# Side-chain replacements in an antibody Fv against a Psychrobacter DUF1871 protein

The starting design is an antibody Fv modelled against a largely helical, acidic target, a DUF1871 domain-containing protein from Psychrobacter.

Target: MTNEIDINLYISIAEALHYKWDPIGISDIPRSIGEYDSYVPELYELICQNADGEVIFDYLWEIEVKHMGCDGNRAATLAFVDYLKEITKV

Starting design: VH: EVQLVESGGGLVQPGGSLRLSCAASGFTSGGYKMHWVRQAPGKGLEWVAVVNLNFGETNYADSVKGRFTISADTSKNTAYLQMNSLRAEDTAVYYCSRDNVQLGRSLDYWGQGTLVTVSS VL: DIQMTQSPSSLSASVGDRVTITCRASQDIGKYLAWYQQKPGKAPKLLIYSYSKLASGVPSRFSGSRSGTDFTLTISSLQPEDFATYYCQQSYLIPYVYTFGQGTKVEIK

Co-folded model of the target and the binder:
């Protein structure tokens, strides 16, 4: 038995990762939907805990640079953190 | 205050089974993952398993895959470790712990542990 | 799997000594390194997370640092309550698999 989750929040995060953040540039490819889904659970937890933007940035940065192997775009990722916190406000 | 209390340890023969419980209190449900970490007598810490309370995702150390099952009942704020096909090397104190995604997924609260002894 | 190798396995020190413990990860783990203190008969206690940040209530004599895959725990002036075993631990992998170092026992000289 698991906690009751907010499905709308989950979907909002998944769509934001795919359509707004998209650090490897695959959002135009229809079959790529879901490529970022493995990262949604931790973002969901961070948002539910009202984590500071710095904590959310650190998570996304490690994904972008370490897990995906990108050079990293700090300005874009910082802007995405602001976007993500704005669309998940209650 | 956050409290984690393990129970269910005891003496069991090789090949036997035990079910451990970890009762949690002092924090509300949310985005927490629960872990089991064990420590054989005189030895170091060994991570065993994790369950995500929101999404039900689990993972296991290679040494226990196929023999142990982690689960949770969030209505009781309790995590479980079903241990089957027990071996002498499973003898250890078993701790439950919570990770904290805001603290780099570190294990910020620990129970006091429950002893499992696997012996003929 | 990521192996975490601590050194030394044990050390003897006097109150007031500067103590340094190292932990090497077998691959890049970014900042996802924690340090724990464990006293005999007790559960481990979180000291440091994200390699350098102090957990709540941890005295400032504890510090952590990183150089690449080498991580260091430093106790600037050892106190009587610091005689314990210290573990490093990585929390980097997704899907999550945690790995502890083998531990470093700090004993009174």
């Amino acid at each position: 038995m698991t906690n009751e989750i907010d499905i709308n929040l989950y979907i909002s995060i998944a769509e934001a990762l795919h359509y707004k953040w998209d650090p490897i540039g695959i959002s135009d490819i229809p079959r790529s939907i879901g490529e970022y889904d493995s990262y949604v659970p931790e973002l969901y937890e961070l948002i539910c805990q009202n984590a500071d933007g710095e904590v959310i940035f650190d998570y996304l940065w490690e994904i972008e640079v370490k897990h995906m192997g990108c050079d990293g775009n700090r300005a874009a990722t910082l802007a995405f953190v602001d976007y993500l916190k704005e669309i998940t406000k209650v | 205050e956050v409290q984690l209390v393990e129970s269910g340890g005891g003496l069991v023969q090789p090949g036997g089974s035990l079910r451990l419980s970890c009762a949690a209190s002092g924090f509300t449900s949310g985005g927490y993952k629960m872990h089991w970490v064990r420590q054989a007598p005189g030895k170091g810490l060994e991570w065993v398993a994790v369950v995500n309370l929101n999404f039900g995702e689990t993972n296991y150390a290679d040494s226990v895959k196929g023999r142990f099952t982690i689960s949770a009942d969030t209505s009781k704020n309790t995590a479980y470790l079903q241990m089957n096909s027990l071996r002498a090397e499973d003898t250890a104190v078993y701790y439950c712990s919570r990770d904290n995604v805001q603290l780099g997924r570190s294990l910020d609260y620990w129970g006091q542990g429950t002893l499992v002894t696997v012996s003929s | 799997d990521i192996q975490m190798t601590q050194s030394p396995s044990s050390l003897s020190a006097s109150v007031g000594d500067r103590v340094t413990i190292t932990c090497r990860a077998s691959q890049d783990i970014g900042k996802y390194l924690a340090w724990y203190q464990q006293k005999p008969g007790k559960a481990p206690k979180l000291l440091i997370y994200s390699y350098s940040k102090l957990a709540s209530g941890v005295p400032s004599r504890f510090s952590g640092s990183r150089s690449g895959t080498d991580f260091t725990l430093t106790i600037s002036s050892l106190q009587p309550e610091d005689f314990a075993t210290y573990y490093c631990q990585q929390s980097y992998l997704i899907p999550y698999v945690y790995t502890f170092g083998q531990g470093t026992k700090v004993e009174i000289k």

All structures and effects on binding here come from computational prediction, not measurement. Binder residues carry H: or L: for heavy or light chain, and target residues have no prefix. Numbering is sequential along each chain.

The heavy chain covers the target's N-terminus and the helix bearing E42, E45 and Q49. H:F55 nestles among I5, Y10, P41 and Y44, while H:V101 and H:R105 rest on that helix. The light chain lies along the next helix, pairing L:K31 with D58 and L:D28 with K66. This design is the current lead at the outset.

## H:S29->F and H:L53->H

H:S29 has no stable target contact, and H:L53 forms a backbone-to-backbone hydrogen bond with N3. With phenylalanine and histidine in their places, predicted binding is essentially unchanged, and the starting design stays.

H:F29 only grazes N3, H:H53 loses its contact, and the bond from H:N52 to E45 disappears. Those two hydrogen bonds seem to matter little.

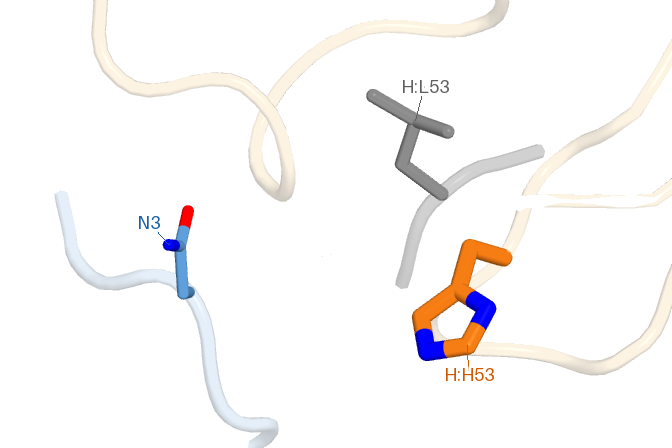
H:L53->H near target N3, with the old side chain gray, the new one orange and target residues blue. These views use one predicted model apiece and draw its polar contacts as dashes; some don't hold up in repeat predictions, and the text doesn't count them.

## H:R105->Y and L:Y96->E

Both original residues engage E42, H:R105 through a salt bridge and L:Y96 through a hydrogen bond. The candidate scores far below the current lead.

No reliable pose emerges, so new contacts cannot be read. Removing a positive charge and adding a negative one beside E42 plausibly turns attraction into repulsion.

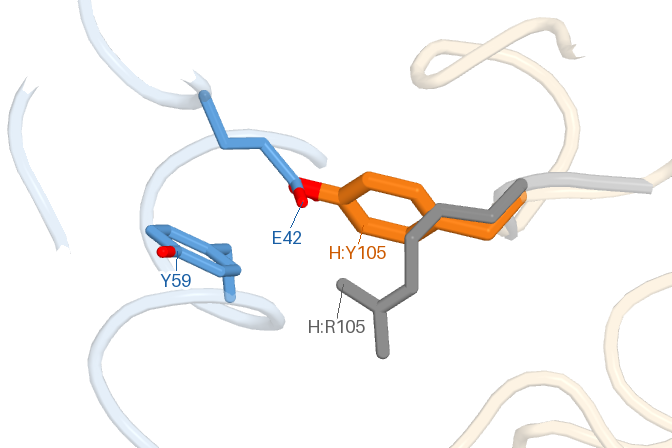
H:R105->Y laid onto the earlier pose, with target E42 and Y59.

## H:K33->E and L:D28->R

These replacements reverse two charges: H:K33 brushes E45, and L:D28 forms a salt bridge with K66. Predicted affinity falls sharply.

The model cannot place this binder with confidence. In the earlier pose each new residue would face a like charge, so either could be responsible.

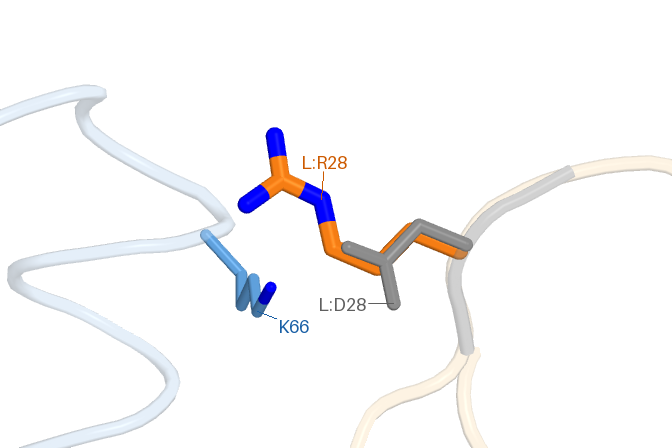
L:D28->R laid onto the earlier pose, with target K66.

## H:G104->R and L:I94->L

H:G104 makes no lasting contact, while L:I94 lies against Y39 and H67. The pair is predicted to improve binding and becomes the current lead.

H:R104 reaches across V55 to a salt bridge with D58, and L:L94 stays on H67. Nearby, L:K31 gains a bridge to E54. Filling the space above the glycine is the likelier benefit, though neither replacement is tested alone.

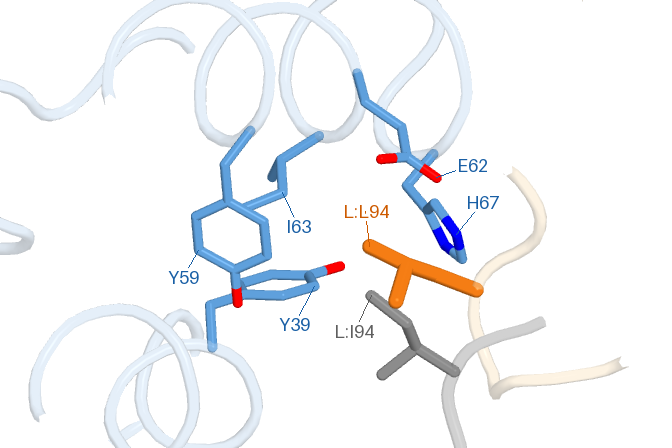
L:I94->L with target Y39, Y59, E62, I63 and H67.

## H:N54->R and H:E57->I

In the current lead, H:N54 only skims N3 and I5, and H:E57 sits on P41. Predicted affinity rises, and both replacements are carried forward.

H:R54 hydrogen-bonds to the backbone of T2 and E4, lies along I5, Y44 and E45, and forms a salt bridge with E45. Its long chain and branched, charged tip appear to tie the N-terminus to the helix. H:I57 keeps the P41 contact, probably a better match for proline than an acid.

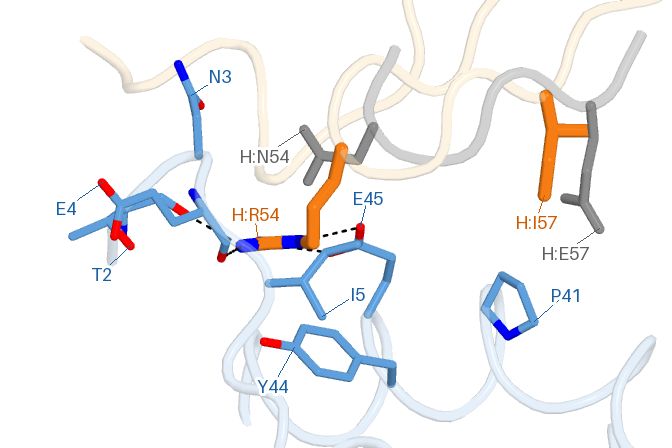
H:N54->R and H:E57->I with target T2, N3, E4, I5, P41, Y44 and E45.

## H:R54->Y and L:L94->Q

Here tyrosine replaces the arginine linking the N-terminal backbone to E45, and glutamine replaces the leucine now modelled against Y39 and H67. Predicted binding is reduced, so the current lead stands.

H:Y54 covers N3, E4, I5 and Y44 but makes none of arginine's polar bonds, and L:Q94 retains only H67. H:K33 picks up a bridge to E45, apparently without making up the difference.

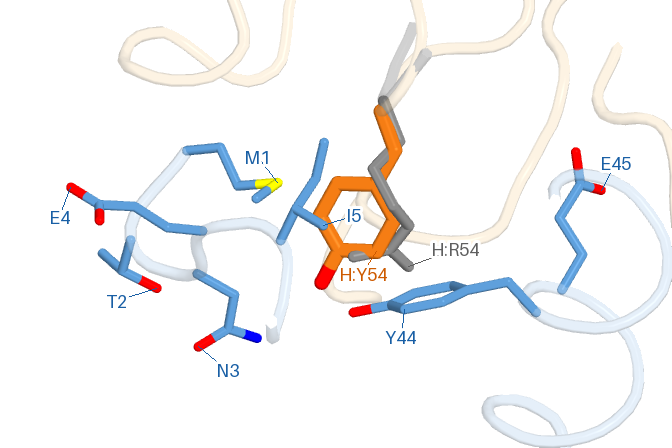
H:R54->Y with target residues M1 to I5, Y44 and E45.

## H:R104->I and H:R105->L

H:R104 contacts V55 and D58, whereas H:R105 only just reaches E42 in this model. Making both aliphatic is predicted to diminish binding greatly.

The pose shifts, leaving H:I104 glancing off V55 and H:L105 without a partner. Neither can bond to a carboxylate, which probably makes them poor fits for this acidic surface.

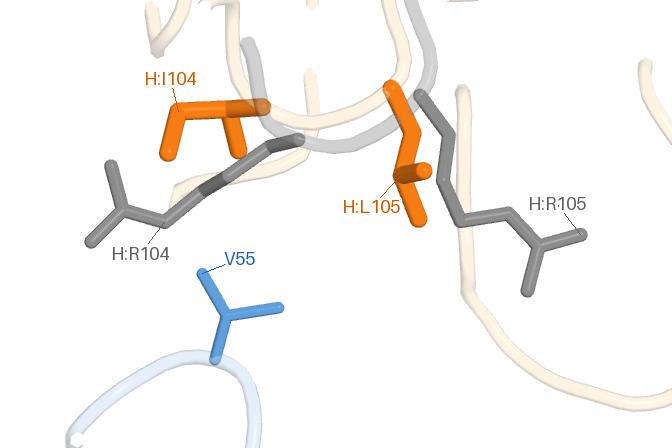
H:R104->I and H:R105->L near target V55, with the old binder laid onto the new pose.

## L:Y32->V and L:L94->T

L:Y32 lightly touches V55, D58, Y59 and E62, and L:L94 rests on Y39 and H67. The candidate scores below the current lead and is dropped.

L:V32 hardly reaches E62, L:T94 hardly reaches H67, and L:Y92 loses a hydrogen bond to E62. The shorter side chains likely leave the light chain loosely seated.

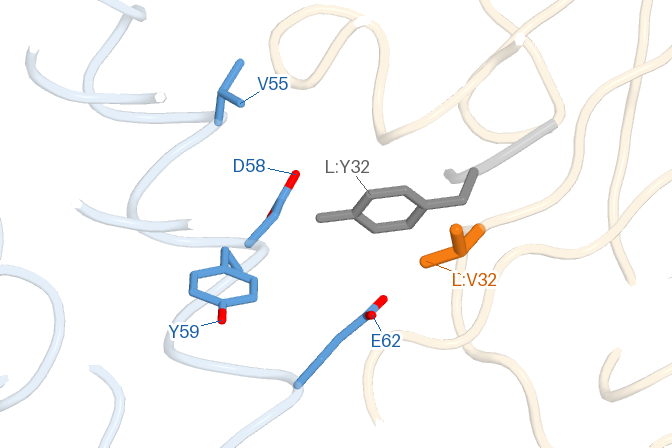
L:Y32->V with target V55, D58, Y59 and E62.

## L:D28->G and L:K31->D

L:D28 pairs with K66, and L:K31 with both E54 and D58. With glycine and aspartate there, predicted affinity drops steeply.

The pose is too uncertain to interpret. Presumably the glycine forfeits its salt bridge, while the aspartate is repelled by the two acids that lysine attracted.

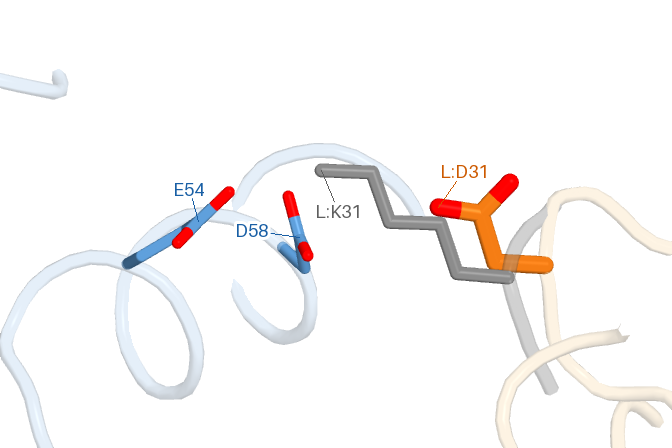
L:K31->D with target E54 and D58.

## H:G30->S and H:R54->K

H:G30 bonds to N3 through its backbone, and H:R54 spans the N-terminus and E45. Although chemically conservative, the pair is predicted to impair binding severely.

H:S30 bonds to E45 and Q49 instead. H:K54 still reaches the N-terminal backbone, I5 and Y44, but loses E45. Lysine's single amino group may be unable to serve both sides, though losing the glycine could also contribute.

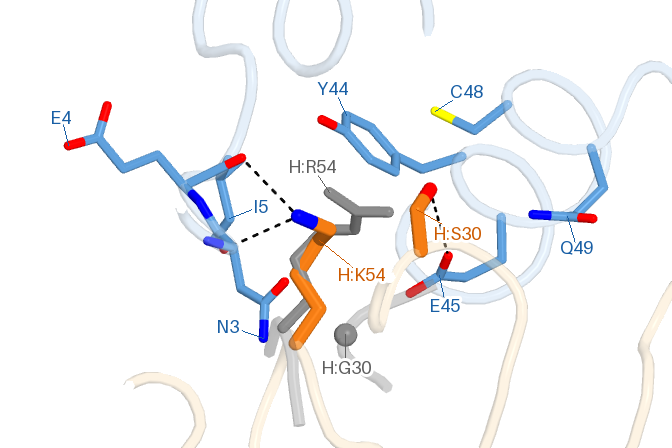
H:R54->K and H:G30->S with target N3, E4, I5, Y44, E45, C48 and Q49.

## H:G31->S and H:R104->Y

H:G31 makes a backbone hydrogen bond to Q49, and H:R104 lies on V55 with its bridge to D58. This candidate scores above the current lead and takes its place.

H:S31 keeps the Q49 bond, touches M1 and bonds to the backbone of T2. H:Y104 packs against V55 and D58 and hydrogen-bonds to D58, while L:K53 gains a bridge to E54. Position H:104 therefore seems to need reach and a hydrogen-bond donor more than charge: arginine and tyrosine offer both, isoleucine neither.

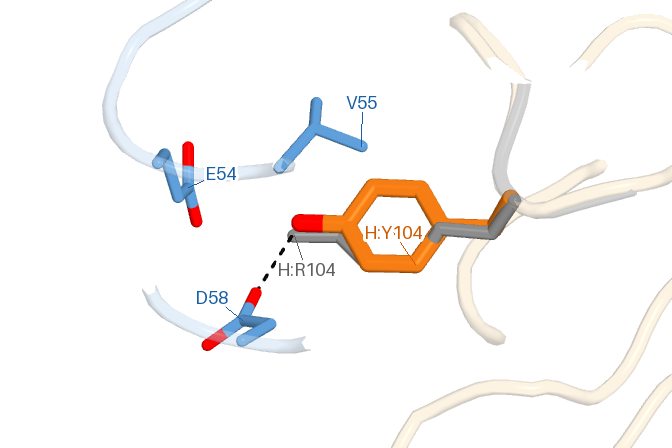
H:R104->Y with target E54, V55 and D58.

## H:R105->N and L:K31->R

In the new lead, H:R105 forms a salt bridge with E42, and L:K31 bridges E54 and D58. Predicted binding is greatly reduced by the two replacements.

H:N105 offers E42 only a neutral hydrogen bond, and L:R31 holds D58 but lets go of E54. Each gives up a charge pair, which may explain the loss.

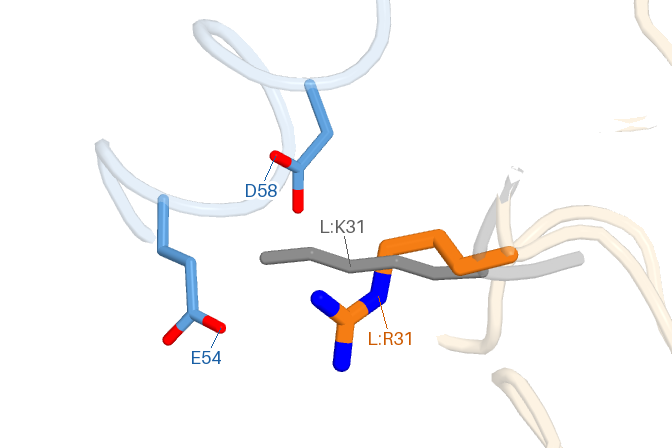
L:K31->R with target E54 and D58.

## H:V101->G and L:K53->P

H:V101 sits against E45, L46 and Q49, and L:K53 pairs with E54. The candidate scores well below the current lead.

H:G101 makes only faint contacts and L:P53 none that persist, while H:Q102 moves from A51 to bond with D52. The new bonds apparently cannot offset a gap over L46 and a lost salt bridge.

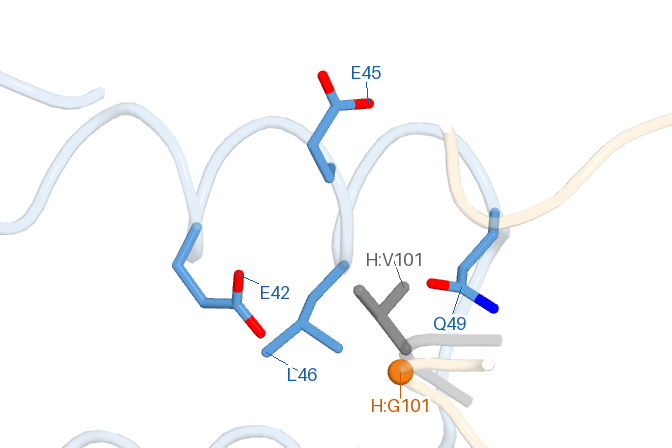
H:V101->G with target E42, E45, L46 and Q49.

## H:R54->H and L:K31->R

H:R54 links the N-terminus with Y44 and E45, and L:K31 engages E54 and D58. Predicted affinity falls, leaving the current lead in place.

H:H54 contacts only N3 and I5, and L:R31 lies on D58 without a salt bridge. H:K33 and H:N52 take up E45, perhaps cushioning the loss. Like tyrosine and lysine, histidine does not reproduce arginine's span.

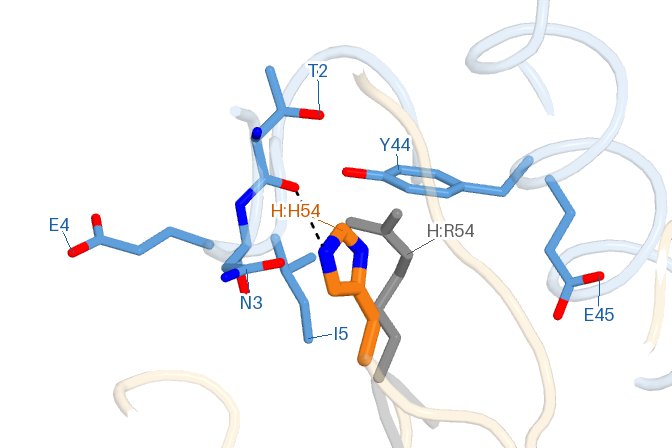
H:R54->H with target T2, N3, E4, I5, Y44 and E45.

## H:F55->R and H:V101->L

H:F55 fills the hollow formed by I5, Y10, P41 and Y44, and H:V101 covers E45, L46 and Q49. The replacements are predicted to diminish binding substantially.

H:R55 keeps only P41, and its neighbours H:R54 and H:I57 also shed contacts. H:L101 trades Q49 for E42. A charged group at a hydrophobic site is the more obvious problem, although the leucine may share the blame.

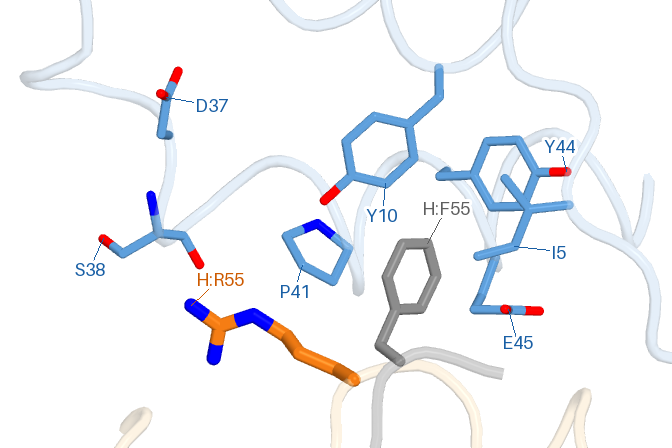
H:F55->R with target I5, Y10, D37, S38, P41, Y44 and E45.

## H:G30->Q and L:L93->F

H:G30 now just brushes N3, and L:L93 lies against Y59 and E62. The candidate scores far below the current lead.

H:Q30 grazes E4, L:F93 adds I63, and H:R54 loses its packing against N3. These modest changes do not explain so large a drop. Both candidates replacing H:G30 fare poorly, hinting that the loop needs glycine's small size or flexibility.

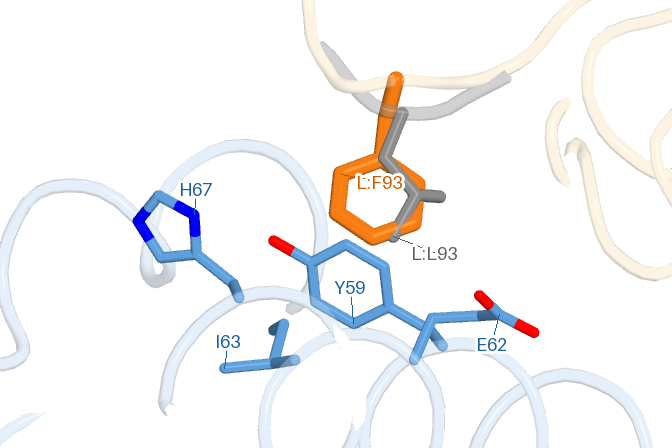
L:L93->F with target Y59, E62, I63 and H67.

## The final design

The best design carries H:G31->S, H:N54->R, H:E57->I, H:G104->Y and L:I94->L. It scores far above the start, and its interface is predicted with confidence.

Final design: VH: EVQLVESGGGLVQPGGSLRLSCAASGFTSGSYKMHWVRQAPGKGLEWVAVVNLRFGITNYADSVKGRFTISADTSKNTAYLQMNSLRAEDTAVYYCSRDNVQLYRSLDYWGQGTLVTVSS VL: DIQMTQSPSSLSASVGDRVTITCRASQDIGKYLAWYQQKPGKAPKLLIYSYSKLASGVPSRFSGSRSGTDFTLTISSLQPEDFATYYCQQSYLLPYVYTFGQGTKVEIK

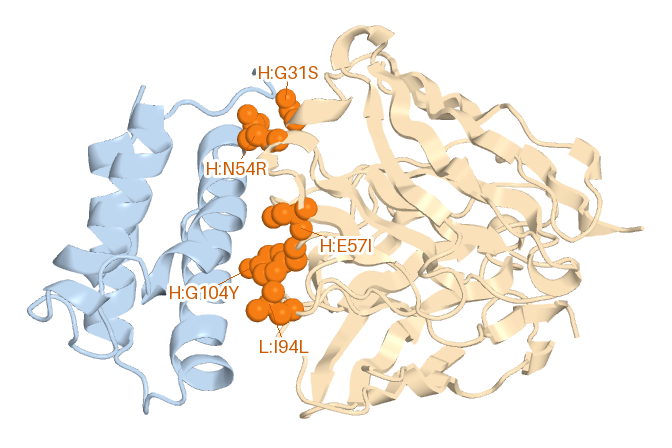
The whole final complex, with the target pale blue, the binder pale orange and side chains that differ from the start as orange spheres.

## What the target wants

Because replacements come in pairs, preferences at single positions remain inferences. The predictions favor a hydrophobic core: phenylalanine at H:55 against I5, Y10, P41 and Y44, isoleucine at H:57 on P41, and compact valine at H:101 over L46. Beside it, arginine at H:54 joins the N-terminal backbone to E45, and serine at H:31 links T2 with Q49.

Around that core, they favor matching the target's charges, with arginine at H:105 for E42, lysine at L:31 and L:53 for the E54 and D58 patch, and aspartate at L:28 for K66. H:104 suits a long hydrogen-bond donor such as tyrosine, covering V55 and reaching D58. The light chain does best with tyrosine at L:32 and leucines at L:93 and L:94 along the helix from Y59 to H67.

The predictions argue against acids facing the acidic patches, charge in the H:55 hollow, shortened packing side chains and replacement of H:G30. Even swaps between lysine and arginine deserve caution, since geometry appears to matter here alongside charge.